# A minibinder against a Flavobacterium LAGLIDADG protein

The starting design is an 86-residue helical minibinder that lays its first two helices along a helix of the target, a homing endonuclease LAGLIDADG domain-containing protein from Flavobacterium.

Target sequence: MKNKISDNDEAPYEMQILNERITRIEEFLLGKGGRCRSLAIGVESSTNTKCSSNLQKGELIYLFHILMEEGIWFFDNIDEKKNRSQFQYFIERHFTYSGEGKVQHNIMGTSRHFSECRGFTYKEKQIRYLEKFIRLLNSKKEKLNRT

Starting design: SPLRRLRRRYNREFDEVDDLANRVEDQMVAVARSEGGDMSLIDPELPARLFRAHRRLVGTFEGLMALIAYLRANGISDAAIAALAN

Backbone model:
């Protein structure tokens, strides 16, 4: 994604991509033209060149949000909008997340989720994400403390 | 505000459809990996839920786009619209 899509234009873009997924699912279920295996292979192919994550979508995006906002990782430490758009591109290009199943999925809507992270509307969900990250870090600390 | 409420509904409904689509896609991959394309691996309730949720989302999306278009026609800047939606 080259230039930043404005906040108001994100919904048409993500709906277009989502609608294409729905159409492919419909075609698969109808069994049209023997395309069932091809459609399922297409799902796998779109994710196989990216870094897989065991995190759920919201968890993964929130982790990157924290690292970006705390200045730990940055593409641009002066222009916050450019930094956010570069991180959006980086995340969506290079990572997948884990759904409820074992299958990895491409990330959509990073800009929308970054906006939600800056507000307080999802505070309880964000606290649950933080608790998970704290538990992961404590687990590593405990392993290092063992003889 | 009506815009904020509609945007929150859109966000919630989008995430629901995305999750259901992921779950159906997981089963599609299982079918593709099975010998002979075993369609019984698809839970028929899951696509039914997905398509119902998608119809709701489309309606919400169309309402959201119409409200944004109305605000633009009344001279509200894109920056102000984005702020009102948050």
């Amino acid at each position: 994604m080259k230039n930043k899509i404005s906040d108001n234009d994100e919904a048409p873009y993500e709906m277009q991509i989502l609608n294409e997924r729905i159409t492919r699912i419909e075609e698969f279920l109808l069994g049209k033209g023997g395309r069932c295996r091809s459609l399922a292979i297409g799902v796998e192919s779109s994710t196989n060149t990216k870094c897989s994550s065991n995190l759920q979508k919201g968890e993964l995006i929130y982790l990157f949000h924290i690292l970006m906002e705390e200045g730990i990782w940055f593409f641009d430490n002066i222009d916050e909008k450019k930094n956010r758009s570069q991180f959006q591109y980086f995340i969506e290009r290079h990572f997948t997340y884990s759904g409820e199943g074992k299958v990895q999925h491409n990330i959509m809507g990073t800009s929308r989720h970054f906006s939600e992270c800056r507000g307080f509307t999802y505070k309880e969900k964000q606290i649950r994400y933080l608790e998970k990250f704290i538990r992961l870090l404590n687990s590593k600390k405990e392993k290092l403390n063992r003889t | 505000s009506p815009l904020r409420r509609l945007r929150r509904r859109y966000n919630r409904e989008f995430d629901e459809v995305d999750d259901l689509a992921n779950r159906v896609e997981d089963q599609m991959v299982a079918v593709a990996r099975s010998e002979g394309g075993d369609m019984s691996l698809i839970d028929p309730e899951l696509p039914a839920r997905l398509f119902r949720a998608h119809r709701r989302l489309v309606g919400t999306f169309e309402g959201l786009m119409a409200l944004i278009a109305y605000l633009r026609a009344n001279g509200i800047s894109d920056a102000a619209i984005a702020a009102l939606a948050n």

Binder Phe14, Met28, Leu50, Phe51 and Phe61 cover a hydrophobic stripe formed by target Met15, Leu18, Ile22, Ile25, Phe28 and Leu29. Beside it, the polar edge of binder helix 1 meets target Arg21, Lys57, Tyr97, His105 and Arg112. All structures and binding outcomes here are computational predictions, and none has been measured. Each mutant is built on and compared with the incumbent, the best design so far.

## p.Tyr10Trp + p.Ala21Lys

The predicted effect of these helix 1 replacements is strongly negative. Binder Tyr10 rests against target Ala11 and Met15 and hydrogen-bonds to Glu14, while Ala21 grazes target Arg21 and Ile25. The mutant cannot be placed reliably, so crowding by tryptophan and repulsion between lysine and target Arg21 are only possible explanations.

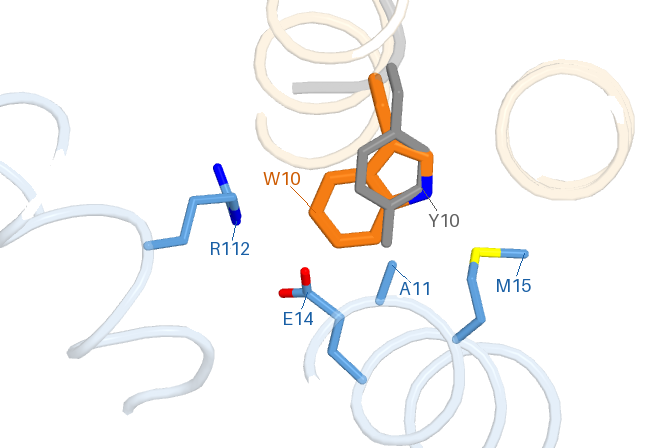
The p.Tyr10Trp replacement is overlaid on the earlier pose, with the old side chain gray, the new one orange, and target Ala11, Glu14, Met15 and Arg112 blue. The close-ups each come from a single predicted structure, whose polar contacts are dashed; the description keeps to bonds found in a majority of the models.

## p.Asp78Pro

Proline at this helix 3 position leaves predicted affinity about the same. The backbone hydrogen bond to target Asn8 disappears, as do binder Ile81's packing on that residue and binder Arg72's salt bridge to target Asp9. These peripheral contacts appear dispensable.

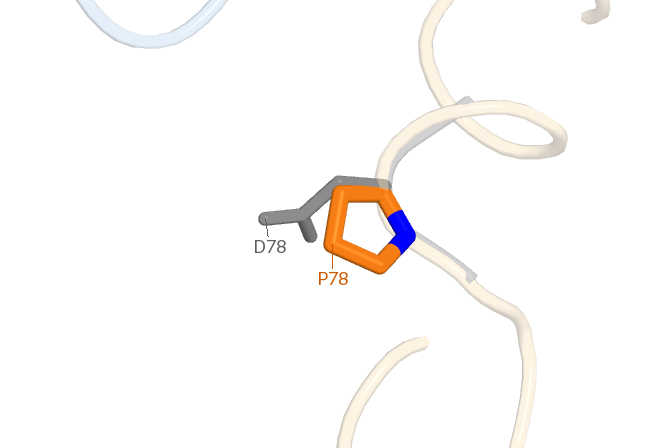
The p.Asp78Pro site is shown with the old binder laid onto the new pose.

## p.Phe51Met

This helix 2 mutant is level with the incumbent by the score. Phenylalanine spans target Ile22, Ile25, Glu26 and Leu29, whereas methionine reaches only Ile22 and Glu26. A slimmer, flexible hydrophobic side chain seems sufficient here.

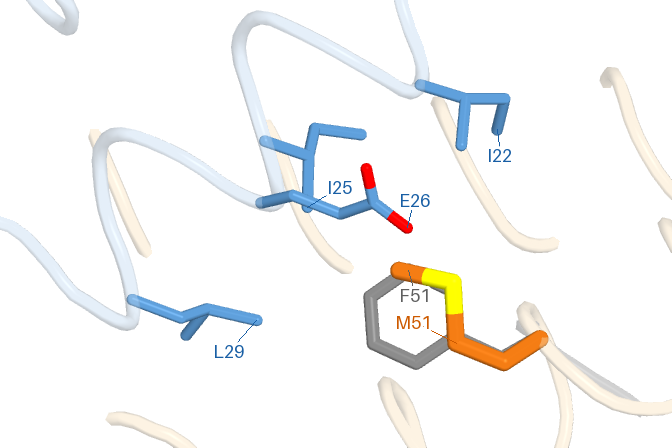
The p.Phe51Met site appears with target Ile22, Ile25, Glu26 and Leu29.

## p.Tyr10His

Histidine at position 10 has an essentially neutral predicted effect. Its smaller ring stays against target Met15 but gives up Ala11 and the Glu14 hydrogen bond, and contacts with target Asn8 and Asp9 lapse elsewhere. The tyrosine hydroxyl therefore looks inessential.

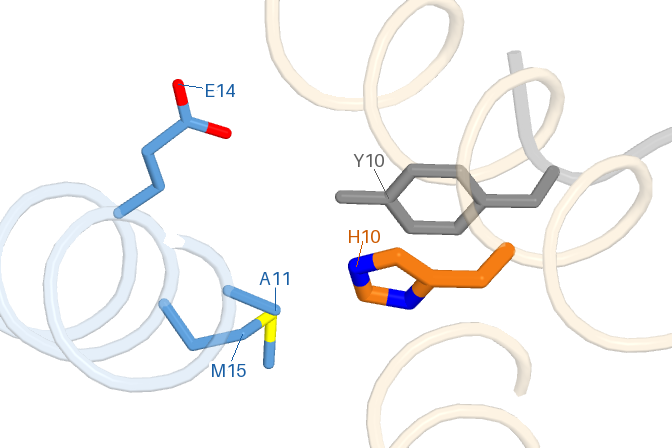
Target Ala11, Glu14 and Met15 are drawn around p.Tyr10His.

## p.Leu57Trp + p.Val58Gln

Predicted affinity hardly moves with this helix 2 pair. Trp57 keeps leucine's contact with target Met15 and extends to Leu18, while position 58 trades a glancing contact with target Met15 for one with Asn19. Binder Tyr10 and Phe14 both leave Met15, so the packing may simply be redistributed.

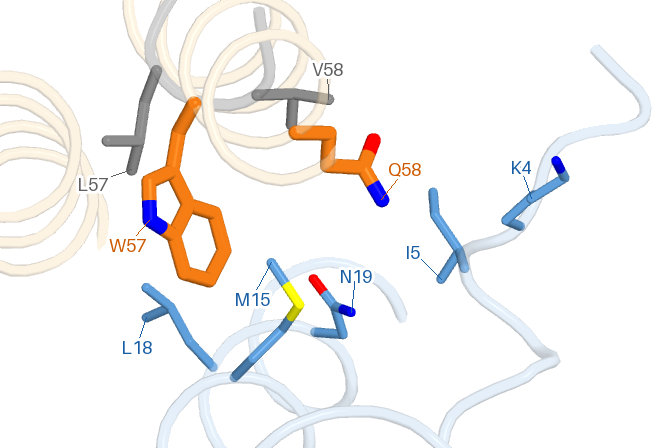
The p.Leu57Trp + p.Val58Gln pair appears with target Lys4, Ile5, Met15, Leu18 and Asn19.

## p.Arg72Ser

With serine at this helix 2 position, the mutant is expected to bind about as well as the incumbent. The salt bridge to target Asp9 is lost, and binder Asp78 and Ile81 release target Asn8. New contacts may compensate: binder Arg7 hydrogen-bonds to Asn8, and binder Phe14 meets target Arg112.

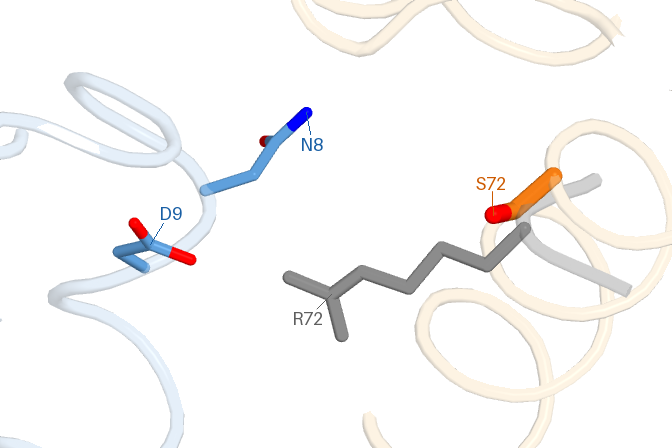
The p.Arg72Ser site is shown beside target Asn8 and Asp9.

## p.Arg33His + p.Phe51Met

Together these replacements make no appreciable difference to the score. On helix 1, histidine turns arginine's salt bridge with target Glu44 into a hydrogen bond, suggesting that a full charge is unnecessary there. Binder Met51 again covers only target Ile22 and Glu26.

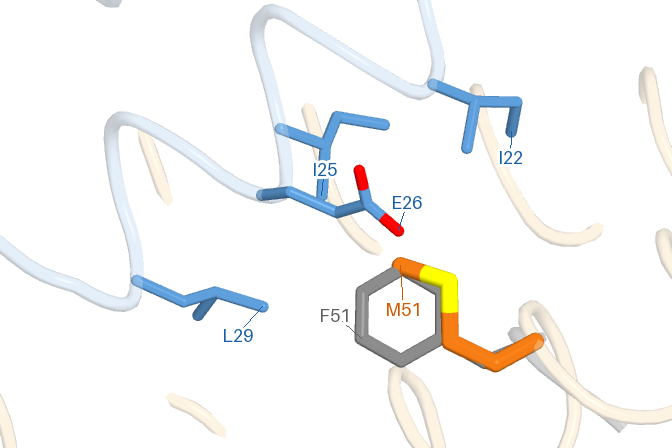
The p.Phe51Met half of the pair is drawn with target Ile22, Ile25, Glu26 and Leu29.

## p.Glu25Asn + p.Leu57His

The predicted effect is roughly neutral, and the starting design remains the incumbent. Binder Glu25 pairs with target Arg21 and lies against Ile25 and Val43, but the shorter asparagine finds no lasting partner. His57 still touches target Met15. The binder shifts and loses its salt bridge to target Glu44; the contacts do not explain why these losses cost so little.

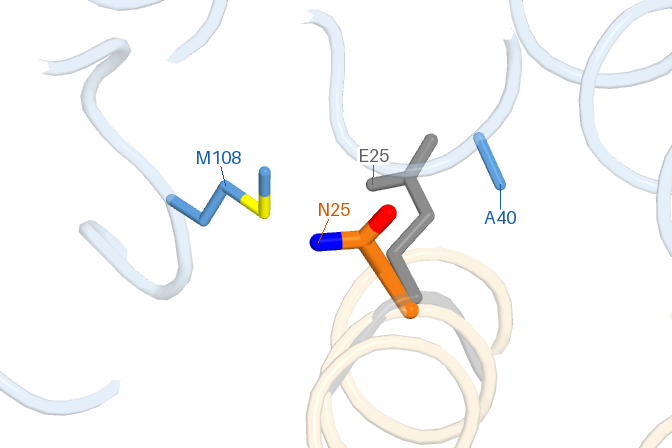
The p.Glu25Asn site appears with target Ala40 and Met108, with the old binder laid onto the new pose.

## p.Asp26Asn

Predicted affinity is higher with this helix 1 replacement, and the mutant becomes the incumbent. Aspartate touches target Val103 and hydrogen-bonds to His105, whereas asparagine bonds to both the backbone and side chain of target Asn106. An amide can donate hydrogen bonds as well as accept them, which plausibly suits this loop.

The pose shifts too. Binder Arg8 gains a salt bridge to target Glu124 and binder Asn11 settles against target Tyr122, while binder Asn22 loses its bonds to target Arg21 and His105.

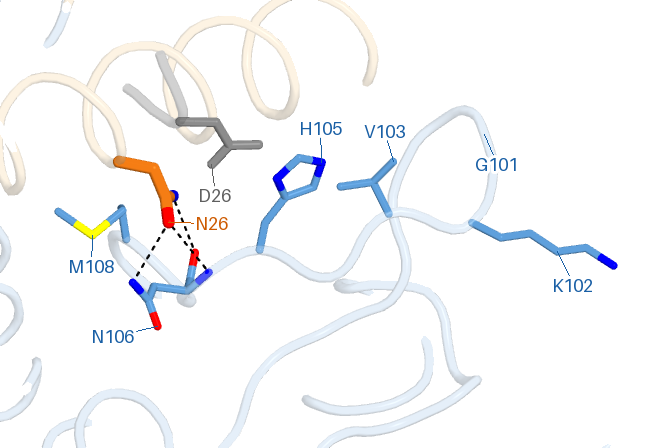
The p.Asp26Asn site is shown with target residues including Val103, His105, Asn106 and Met108.

## p.Asn11Asp + p.Asn86Tyr

This mutant is inferior by the score. On helix 1, Asp11 gives up asparagine's packing against target Tyr122, and nearby binder Asp15 loses its salt bridge to target Arg112. The C-terminal Tyr86 gains packing on target Lys123 and Glu124 and a hydrogen bond to the Lys123 backbone. The losses may outweigh these gains, but neither replacement is tested alone.

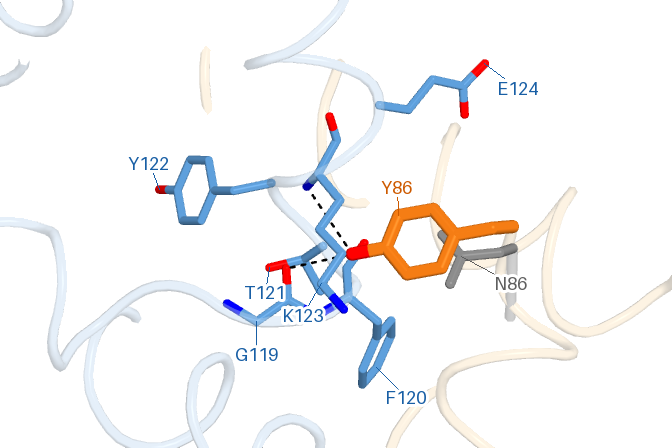
The p.Asn86Tyr site appears beside target Gly119 through Glu124.

## p.Phe14Tyr

Adding a hydroxyl to this helix 1 ring leaves predicted affinity much as it is. Tyrosine retains the packing against target Glu14, Met15, Leu18 and Arg112 and adds a hydrogen bond to the Glu14 backbone. That bond may only repay the cost of taking the hydroxyl out of water.

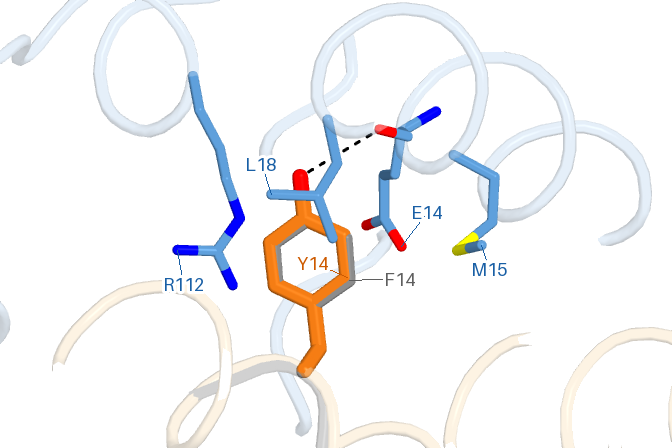
Target Glu14, Met15, Leu18 and Arg112 surround p.Phe14Tyr.

## p.Arg4Leu + p.Asp19Glu

This mutant is expected to be a stronger binder, and both helix 1 replacements are carried forward. Arg4 only brushes target Glu124, and leucine has no persistent contact. Glu19 keeps aspartate's hydrogen bond to target Tyr97 and, being one methylene longer, also packs against it. That packing is a plausible source of the gain, although the replacements are not separated. Elsewhere, binder Arg49 loses a salt bridge to target Glu100.

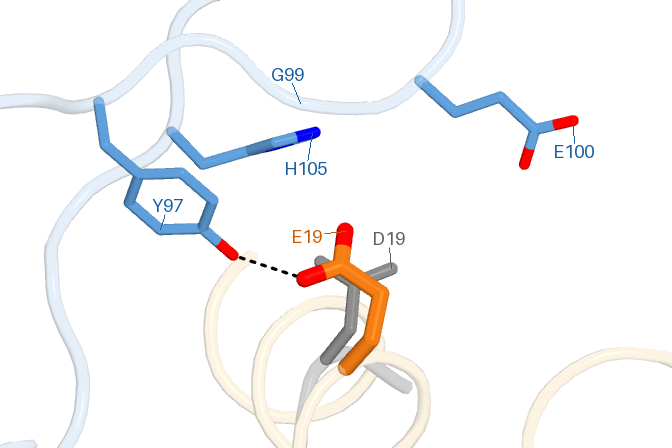
The p.Asp19Glu site is drawn with target Tyr97, Gly99, Glu100 and His105.

## p.Ala32Ser

Predicted affinity is far lower with serine near the end of helix 1. Alanine lightly touches target Arg35 and Val43, and serine is similarly marginal against Phe28 and Arg37. Binder Val29 loses target Met108. Serine's weaker helix preference could contribute, but the contacts do not account for so large a drop.

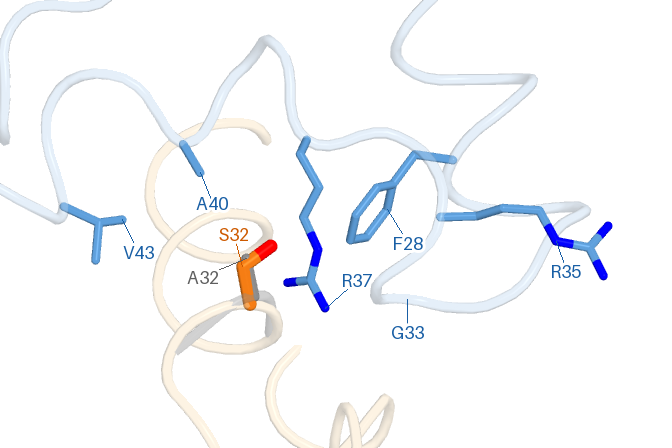
The p.Ala32Ser site appears with target residues including Phe28, Arg35, Arg37 and Val43.

## p.Glu25Trp

Tryptophan at position 25 has a strongly negative predicted effect. Glutamate forms a salt bridge with target Arg21 and lies against Ile25 and Met108; the indole instead meets target Gly42, Asn106, Ile107 and Met108. Binder Met28 loses target Leu39, and binder Val29 loses Met108. Since asparagine also forfeits the salt bridge and is tolerated in an earlier pair, bulk may matter more than the lost charge.

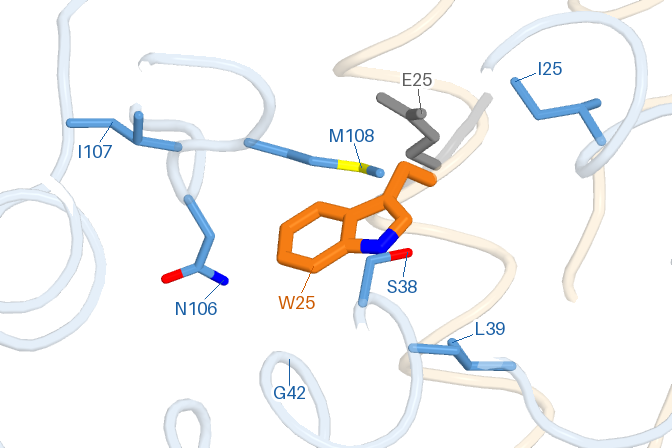
The p.Glu25Trp site is shown among target residues including Leu39, Gly42, Asn106, Ile107 and Met108.

## p.Arg8Ala + p.Met28Ile

A much weaker binder is expected from this helix 1 pair. Alanine removes the salt bridge to target Glu124. The shorter, branched Ile28 keeps target Ile25 and Phe28 but exchanges Leu39 for Ala40, and binder Val29 again leaves target Met108. Either the lost charge pair or the altered packing could be responsible.

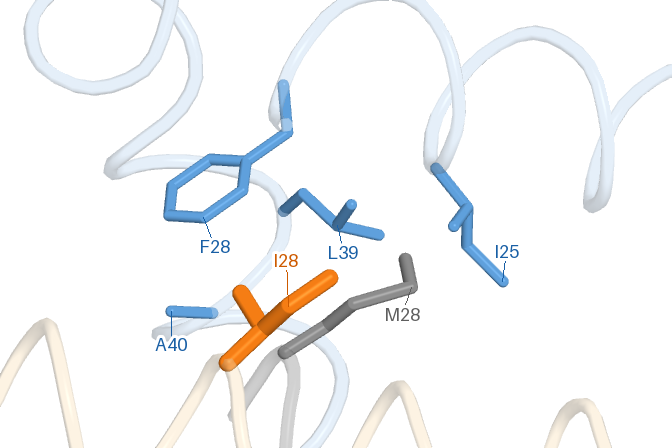
Target Ile25, Phe28, Leu39 and Ala40 are drawn around p.Met28Ile.

## p.Asn26Asp

Restoring aspartate makes the mutant far inferior by the score. Position 26 abandons target Asn106, returns to Val103 and His105, and bonds to the Glu100 backbone. The binder shifts, losing its packing on target Tyr122 and its salt bridges to Glu124 and Lys125. This reversal supports the inference that the amide helps set the whole pose.

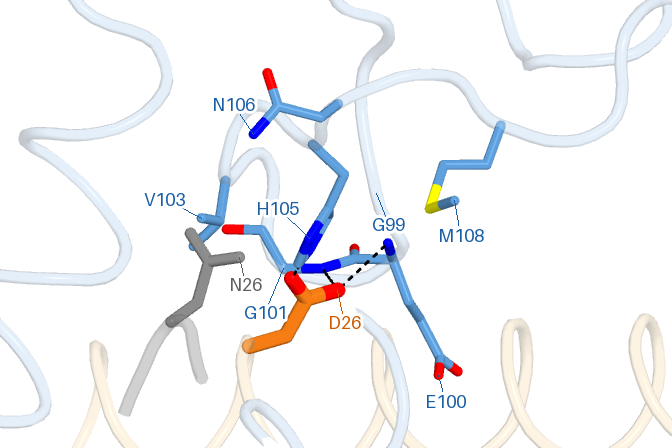
The p.Asn26Asp site appears with target residues including Glu100, Val103, His105 and Asn106.

## p.Phe61Arg

Arginine at this helix 2 position lowers predicted affinity. Phenylalanine covers target Ala11, Pro12 and Met15, while arginine retains only Met15, and binder Met65 also loses Pro12. A charged, flexible side chain probably suits this nonpolar patch less well than a ring.

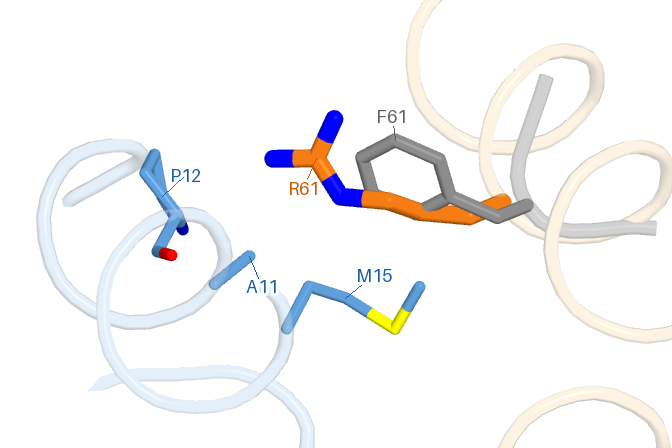
The p.Phe61Arg site is shown with target Ala11, Pro12 and Met15.

## The final design: p.Arg4Leu + p.Asp19Glu + p.Asp26Asn

The best design overall carries these three replacements. Its interface is confidently modelled, and its predicted affinity is far higher than that of the starting design.

Final design: SPLLRLRRRYNREFDEVDELANRVENQMVAVARSEGGDMSLIDPELPARLFRAHRRLVGTFEGLMALIAYLRANGISDAAIAALAN

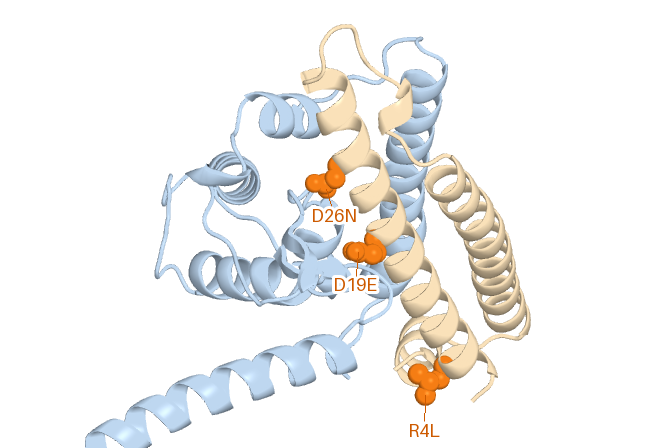
The final complex shows the target in pale blue and the binder in pale orange, with binder Leu4, Glu19 and Asn26 as orange spheres.

## What this target wants from a binder

The predictions favor hydrophobic cover along the target helix from Ala11 to Leu29, supplied by binder Phe14, Met28, Leu50, Phe51 and Phe61. Tyrosine at 14 and methionine at 51 are tolerated without gain.

On the polar side, the clearest preference is for asparagine at binder position 26, bonded to target Asn106. The favored pose also has binder Glu19 and Asn22 against target Tyr97, although Glu19 is tested only alongside Leu4. Binder acids Asp15, Asp18 and Glu25 meet the target's basic Arg21, Lys57, Arg112 and Lys125, and binder Arg8 pairs with target Glu124. Contacts with target Asn8 and Asp9 seem to matter less.

The predictions disfavor aspartate at binder position 26, tryptophan at 25, serine at 32 and arginine at 61. They also disfavor Trp10 with Lys21, Asp11 with Tyr86, and Ala8 with Ile28, each judged only as a pair. Binder Val29's packing on target Met108 looks worth preserving, since its loss accompanies several large predicted drops.